Variants of a minibinder against NosL

The target is the nitrous oxide reductase accessory protein NosL from Natronomonas.

Target sequence: MKRSRRVRSGRRPLLAAIASGASAAAAGCLGGTAEPTSDEAAGDAEEPTFPEHPVDEPRDPPAGRRCDGPCGMEPADYPDSNAQIAHAGGEGVFFDSVGCLVAYHHDPTFYDGPESDVENAWVRDFGTKELLDATAAFYVLDYDKERHEEVMAHNPKPFATREDAVAYVDSYDDLDEGDIVRFDAFGAEEAHRYRDYPLSDDRYPSTSRALPVKTLNRTFFDSTQLKR

Starting binder sequence: MSLDEQIDEALRELRRIYRRLRRRFGPAEAYDRLHRMSLDYAYEYLNREDYRRFRRRFMREVMPNIDPEDKREYFRRKRR

Co-folded model of the target and the binder:
């Protein structure tokens, strides 16, 4: 018998955390004073932190961590599709799906990644769900948003073997072997098509302008913005 | 006011806006609006380097305050 779930104990840690937060933060949190405790000061908001990564082999994505790429999903919630990168400094970054990894890998600094170089990457085979070395996989560039029910609507489809990638494209009239690529083919265009990575330097102002903070409310509540 | 101060103020305002979005549009749409429109807002005004700083702080200081259930509901509805 098992203490293992002494799940009740799991609840206790949660309660304890809440209790300590209640004495400091929770008390105001629901009332609106948020988190004083964000005591942002505590960690210096300017310096991101990243989970440790063994670098030469994959690890489980940490629970509760949001995607390190363009989306706000939690990679641990997507065991069939999640992906990861190890940076040379021993930092891990994690994604809900390979399309988010592709965007991040194209421009890690754009996504606030660690300063060390990307060292290794892993993705999941679309059919088997097994984790693959990203550079050993074969990818189908499938941009159809309705063909499969998948996180983020569309992704490149990784396969452990070229034969499996060929079988995939042969199943669809709008795909062929010309849509099979390797990891090094992913660039700005793929990052854009999958995750809206900006394609033109002209899209950023050359010099930052004043942020119109006073109009934020209007922008977010204007009915014409609903379609975005 | 310096750009850094404007970024600070924007991030504080975005935290306040979330609760109002939730009341007005419901949890799933509030998540989508806060996440997507905040980045679009920063992208329109900031050069690449300053956008990156804004996004980093936004993802660390604003997005963690969103109720995880709101996010799950958004993705449920998006997949039909």
């Amino acid at each position: 018998m098992k203490r293992s779930r002494r799940v009740r104990s799991g609840r206790r840690p949660l309660l304890a955390a809440i209790a300590s937060g209640a004495s400091a933060a929770a008390a105001g949190c629901l009332g609106g004073t948020a988190e004083p405790t964000s005591d942002e000061a505590a960690g210096d908001a300017e310096e991101p932190t990243f989970p440790e990564h063994p670098v030469d082999e994959p690890r489980d994505p940490p629970a509760g961590r949001r995607c390190d790429g363009p989306c706000g999903m939690e990679p641990a919630d997507y065991p069939d599709s999640n992906a990861q990168i190890a940076h040379a400094g021993g930092e891990g970054v994690f994604f809900d799906s390979v399309g988010c990894l592709v965007a991040y890998h194209h421009d890690p600094t754009f996504y606030d990644g660690p300063e060390s170089d990307v060292e290794n990457a892993w993705v999941r085979d679309f059919g088997t769900k097994e984790l693959l070395d990203a550079t050993a996989a074969f990818y189908v560039l499938d941009y159809d948003k309705e063909r499969h029910e998948e996180v983020m609507a569309h992704n490149p489809k990784p396969f452990a073997t070229r034969e499996d990638a060929v079988a995939y494209v042969d199943s669809y009239d709008d795909l062929d072997e010309g849509d099979i690529v390797r990891f090094d083919a992913f660039g700005a265009e793929e990052a854009h098509r999958y995750r809206d990575y900006p394609l033109s330097d002209d899209r950023y102002p050359s010099t930052s302008r004043a942020l119109p903070v006073k109009t934020l409310n209007r922008t977010f509540f204007d009915s014409t913005q609903l379609k975005r | 006011m310096s750009l850094d101060e404007q970024i600070d103020e924007a991030l504080r305002e975005l935290r306040r806006i979330y609760r109002r979005l939730r009341r007005r549009f419901g949890p799933a749409e509030a998540y989508d609006r806060l996440h997507r429109m905040s980045l679009d807002y920063a992208y329109e005004y900031l050069n690449r380097e300053d956008y990156r700083r804004f996004r980093r702080r936004f993802m660390r200081e604003v997005m963690p305050n969103i109720d995880p259930e709101d996010k799950r509901e958004y993705f449920r509805r998006k997949r039909r």

All structures, and all judgments of stronger, weaker or unchanged binding, are computed rather than measured.

Trial 1 changes binder arginine 24 and aspartate 50 to threonine. Scoring places the variant below the reference, the best design so far and here the starting one. Arg24 in helix 1 rests on target Phe221, and Asp50 in helix 3 hydrogen-bonds to target Ser208. The variant cannot be placed reliably, and either substitution could be responsible.

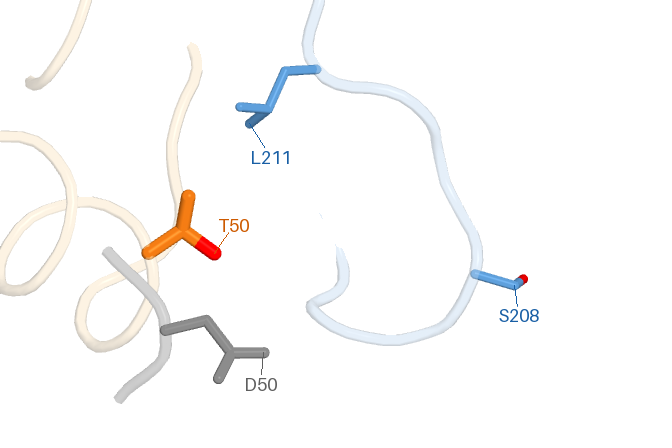
Aspartate 50 to threonine near target Ser208 and Leu211, with the old side chain gray, the new one orange and target residues blue. These views use one predicted model apiece and draw its polar contacts as dashes; some don't hold up in repeat predictions, and the text doesn't count them.

Trial 2 changes glutamine 6 and asparagine 47 to isoleucine, and the predicted verdict is impaired binding. Gln6 in helix 1 hydrogen-bonds to the backbone of target Leu211, and the loop residue Asn47 to target Ser208. Isoleucine side chains cannot form such bonds, a plausible cause, though the variant's position is uncertain.

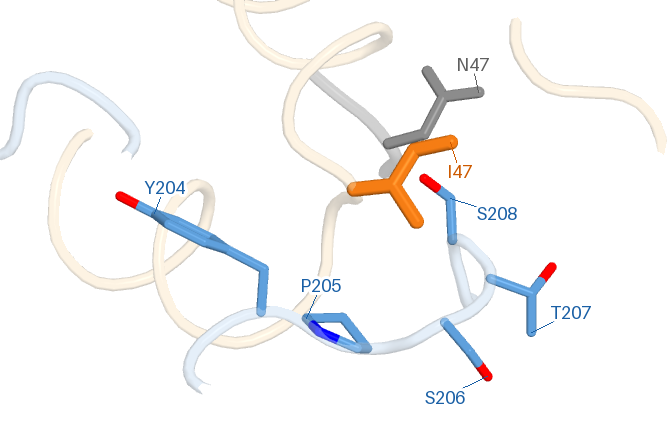
Asparagine 47 to isoleucine beside target Thr207 and Ser208.

In trial 3, tyrosine 41 to tryptophan with arginine 52 to methionine appears to improve modelled binding. In helix 2, the larger Trp41 ring keeps target Leu211, Pro212 and Leu216 and adds Val213, covering more of this nonpolar patch. Met52 in helix 3 still touches target Thr109 and Phe110 but gives up a salt bridge to Asp112. Both substitutions enter the reference.

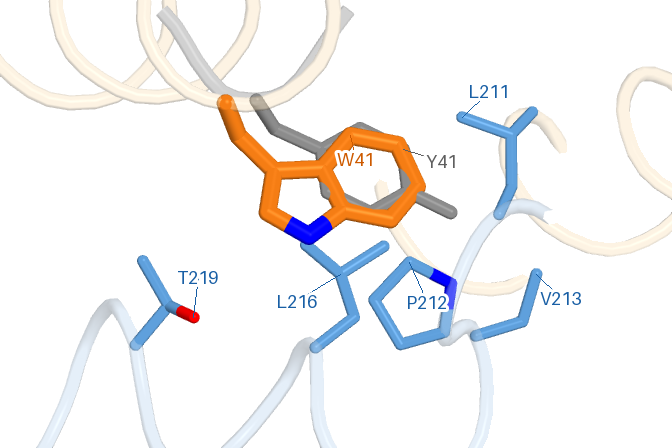
Tyrosine 41 to tryptophan among target Leu211, Pro212, Val213 and Leu216.

For trial 4, aspartate 50 to leucine, predicted affinity is far lower than the reference's. No dependable pose emerges, but leucine cannot replace the hydrogen bond to target Ser208, which suggests that this polar contact matters.

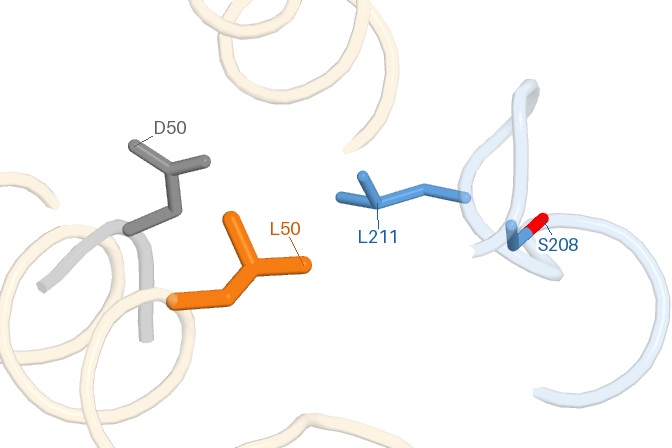
Aspartate 50 to leucine near target Ser208 and Leu211.

Trial 5 combines leucine 14 to isoleucine with aspartate 50 to leucine, and scoring puts the pair below the reference. Leu14 in helix 1 lies against target Leu216 and Phe220. Losing Asp50 could account for the drop, and without a trustworthy pose the role of Ile14 is unclear.

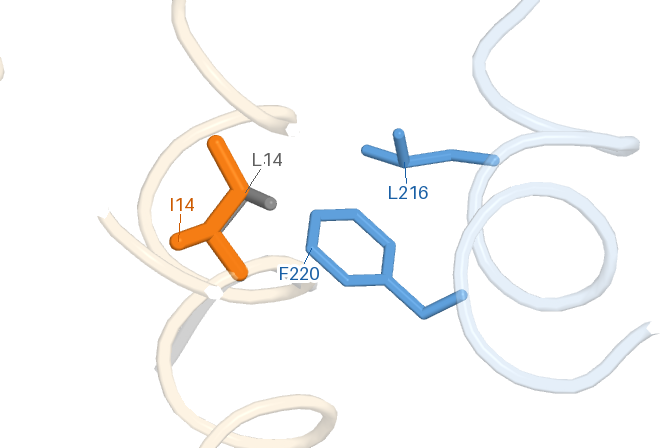
Leucine 14 to isoleucine near target Leu216 and Phe220, with the variant laid onto the earlier pose.

When trial 6 introduces glutamate 13 to lysine and methionine 37 to glutamine, the prediction is little change. Lys13 keeps target Leu216 and adds a hydrogen bond to the Val213 backbone, while position 37 in helix 2 trades target Phe220 for Leu226. Contacts elsewhere come and go, perhaps cancelling out, and the reference stays.

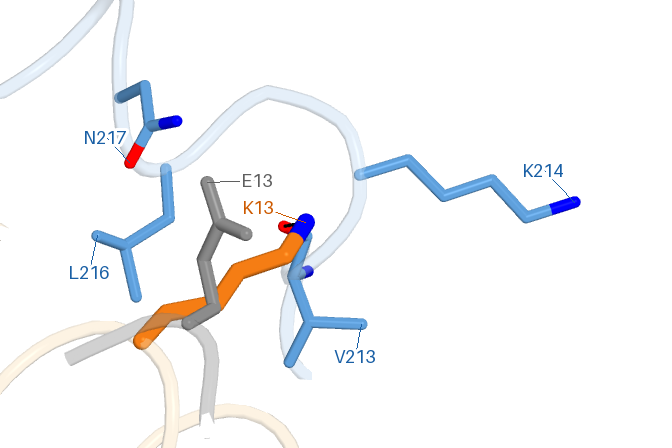
Glutamate 13 to lysine beside target Val213 and Leu216.

In trial 7, arginine 72 to glutamate appears to have little effect on computed binding. Arg72 in helix 4 touches target Tyr78, whereas Glu72 finds no lasting partner. The pose shifts and other contacts are lost, so the contacts do not explain the tolerance. The substitution is not kept.

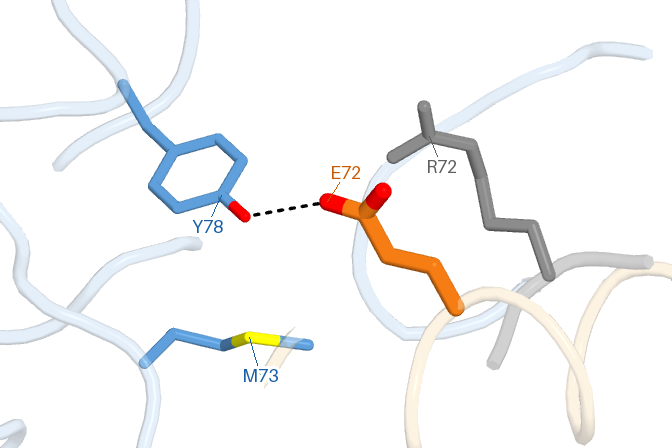
Arginine 72 to glutamate near target Met73 and Tyr78, with the old binder laid onto the new pose.

For trial 8, tyrosine 43 to methionine with proline 64 to glycine, predicted affinity is higher. Met43 in helix 2 stays against target Arg203 and Tyr204 but loses Pro198 and the hydrogen bonds to Arg203. Gly64 in helix 3 preserves a backbone hydrogen bond to target Arg66. No new contact explains the gain, though removing a helical proline might ease strain. Both are carried forward.

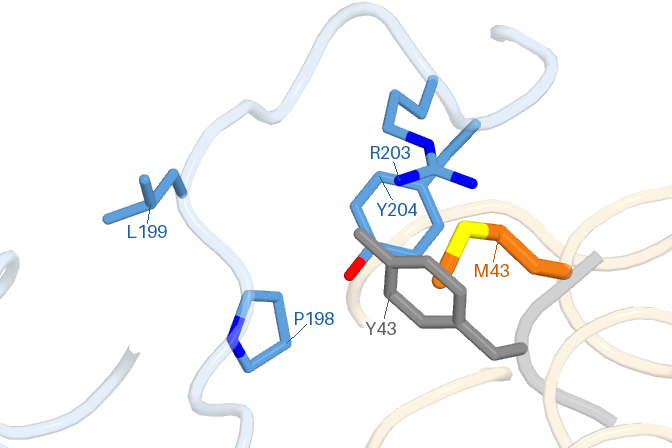
Tyrosine 43 to methionine beside target Pro198, Arg203 and Tyr204.

Trial 9 changes tyrosine 51 to phenylalanine, which scores about level with the reference and is not adopted. This helix 3 ring keeps target Tyr204 and loses Phe110, so the hydroxyl seems dispensable here.

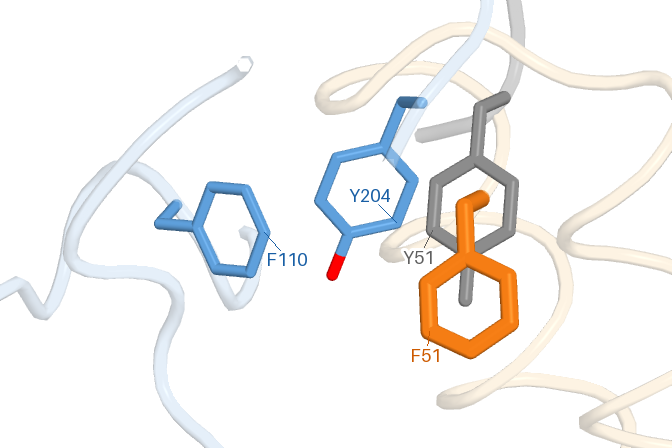
Tyrosine 51 to phenylalanine near target Phe110 and Tyr204.

With arginine 20 to histidine and arginine 48 to tyrosine in trial 10, the computed verdict is a large improvement. His20 in helix 1 keeps target Phe221 but drops a hydrogen bond to Asn217. In helix 3, Arg48 forms salt bridges with target Asp107 and Asp201. Tyr48 instead lies along target Pro198, Leu199 and Ser200, retains Tyr204 and hydrogen-bonds to the Pro198 backbone as the pose shifts. An aromatic ring may fit this loop better than a flexible charged chain. Both substitutions join the reference.

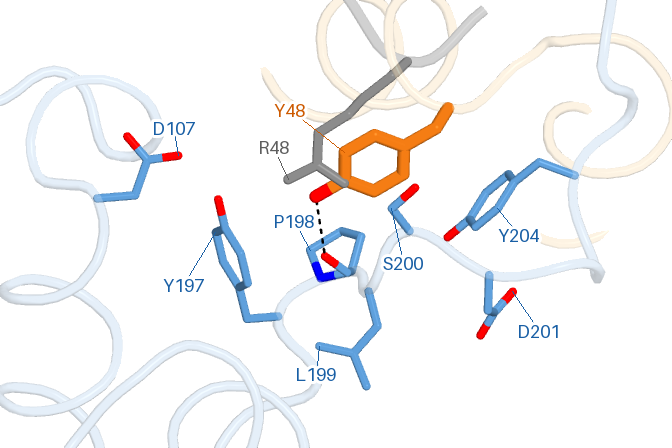
Arginine 48 to tyrosine among target Asp107, Pro198, Leu199, Ser200, Asp201 and Tyr204.

In trial 11, tyrosine 48 to arginine appears to impair modelled binding severely. Arginine keeps target Tyr204 and the bond to the Pro198 backbone but loses the packing from Pro198 to Ser200, and the binder shifts. Because His20 is unchanged, this reversal points to Tyr48 as a major source of the preceding gain.

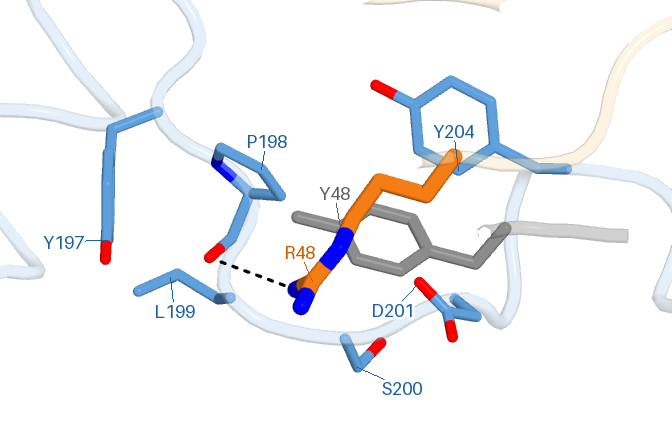
Tyrosine 48 to arginine beside target Pro198, Leu199, Ser200 and Tyr204.

For trial 12, tryptophan 41 to tyrosine with tyrosine 48 to proline, expected affinity is far lower. Tyr41 misses target Val213, and the compact Pro48 loses target Leu199, Ser200 and the backbone hydrogen bond. The pose moves, and binder Leu3 and Gln6 no longer rest on target Leu211. Both smaller side chains may contribute.

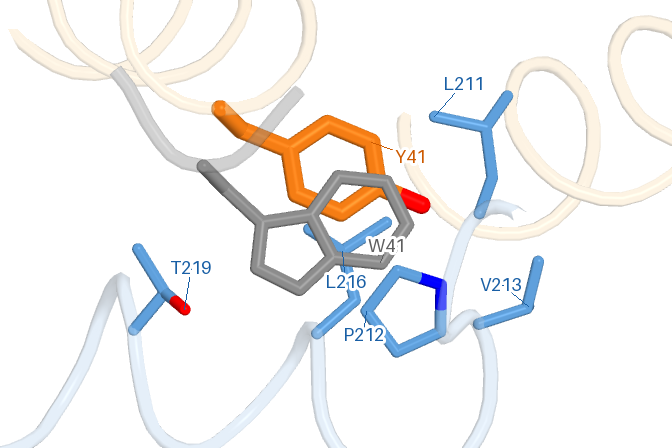
Tryptophan 41 to tyrosine among target Leu211, Pro212, Val213 and Leu216.

Trial 13 changes isoleucine 17 to valine and aspartate 50 to glycine, and scoring places it far below the reference. The shorter Val17 in helix 1 keeps target Phe220 and picks up Asn217 but loses Leu216 and Phe221. Gly50 gives up the bond to target Ser208 and may loosen its own helix. The two effects cannot be separated.

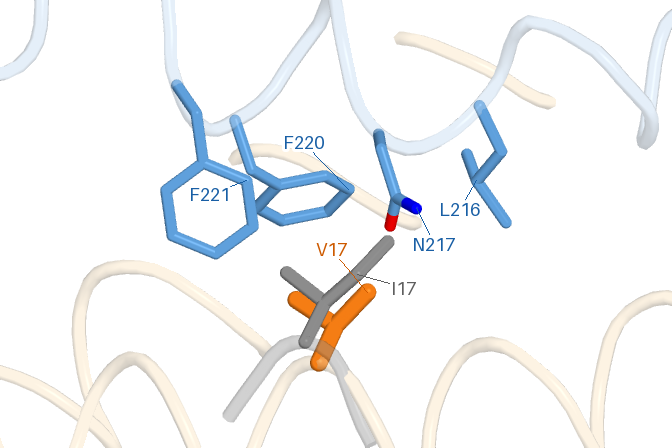
Isoleucine 17 to valine near target Leu216, Asn217, Phe220 and Phe221.

When trial 14 introduces lysine 71 to arginine, the prediction is improved binding. Either side chain in helix 4 sits near the like charge of target Arg66, but arginine also packs against it and hydrogen-bonds to the backbone of target Gly72. Neighboring binder Arg72 gains a salt bridge to target Glu74. These contacts probably outweigh the repulsion, and Arg71 is kept.

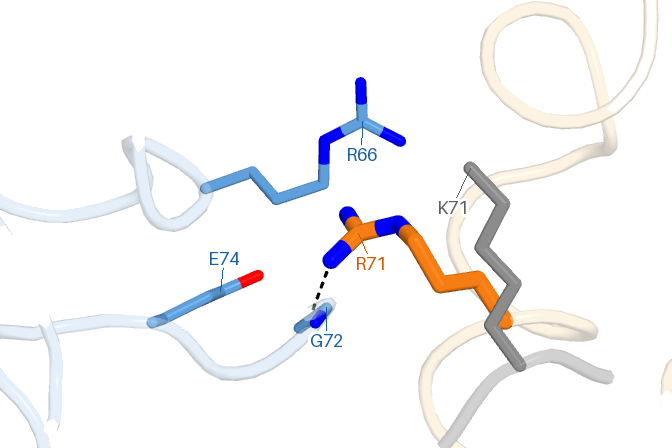
Lysine 71 to arginine beside target Arg66, Gly72 and Glu74.

In trial 15, phenylalanine 25 to glutamate with serine 38 to tyrosine appears to weaken predicted binding greatly. Phe25 in helix 1 only grazes target Leu226, and Glu25 has no stable contact. Ser38 in helix 2 just brushes target Phe220, whereas Tyr38 presses on Phe220 and Leu216 and bonds to the latter's backbone. The pose shifts and binder Leu14 and Leu34 lose target Phe220, so the new ring may crowd out existing packing.

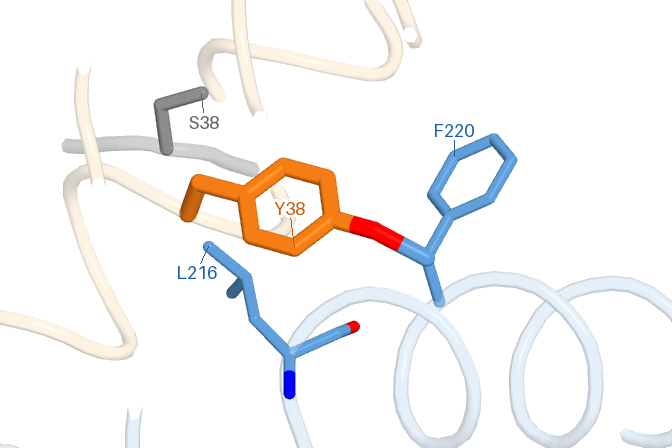
Serine 38 to tyrosine near target Leu216 and Phe220.

For trial 16, tryptophan 41 to tyrosine with methionine 52 to arginine, computed affinity is far lower. Tyr41 again loses target Val213. Arg52 keeps target Phe110 and Pro198, swaps packing on Tyr197 for a hydrogen bond and gains a salt bridge to Asp107. As in trial 3, nonpolar coverage seems worth more than a salt bridge, although neither position is tested alone.

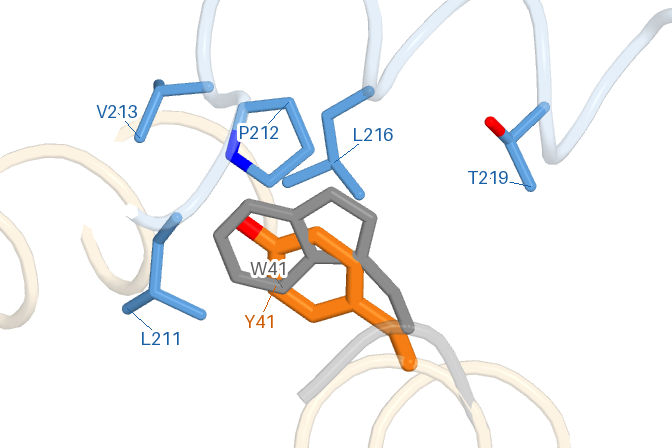
Tryptophan 41 to tyrosine beside target Leu211, Val213, Leu216 and Thr219.

The best design is the reference set in trial 14, predicted to bind far better than the start and modelled with a confident interface. It carries His20, Trp41, Met43, Tyr48, Met52, Gly64 and Arg71.

Final binder sequence: MSLDEQIDEALRELRRIYRHLRRRFGPAEAYDRLHRMSLDWAMEYLNYEDYMRFRRRFMREVMGNIDPEDRREYFRRKRR

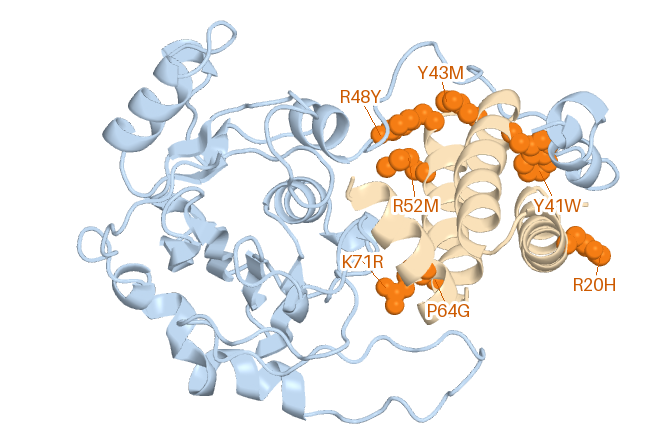
The whole final complex, with the target pale blue, the binder pale orange and side chains that differ from the start as orange spheres.

The predictions favor a binder that covers the target's nonpolar side chains from Leu211 to Phe221. Binder Leu14, Ile17, Leu21, Leu34 and Met37 supply hydrophobic packing around target Phe220, while the rings of binder Trp41 and Tyr45 cover target Leu211 and Pro212. Along the target loop from Tyr197 to Tyr204, the clearest preference is tyrosine at binder position 48, accompanied by an aromatic ring at 51 and methionines at 43 and 52. Trp41 and Met52 are supported as a pair, as are Met43 and Gly64.

The favored polar contacts are binder Asn47 and Asp50 at target Ser208, and binder Arg71 at the backbone of target Gly72. Every variant that replaces Asp50 ranks lower. The predictions also argue against arginine at 48 and, on the weaker evidence of paired substitutions, against proline at 48, isoleucine at 6 and 47, smaller side chains at 17 and 41, and a bulky ring at 38 together with glutamate at 25.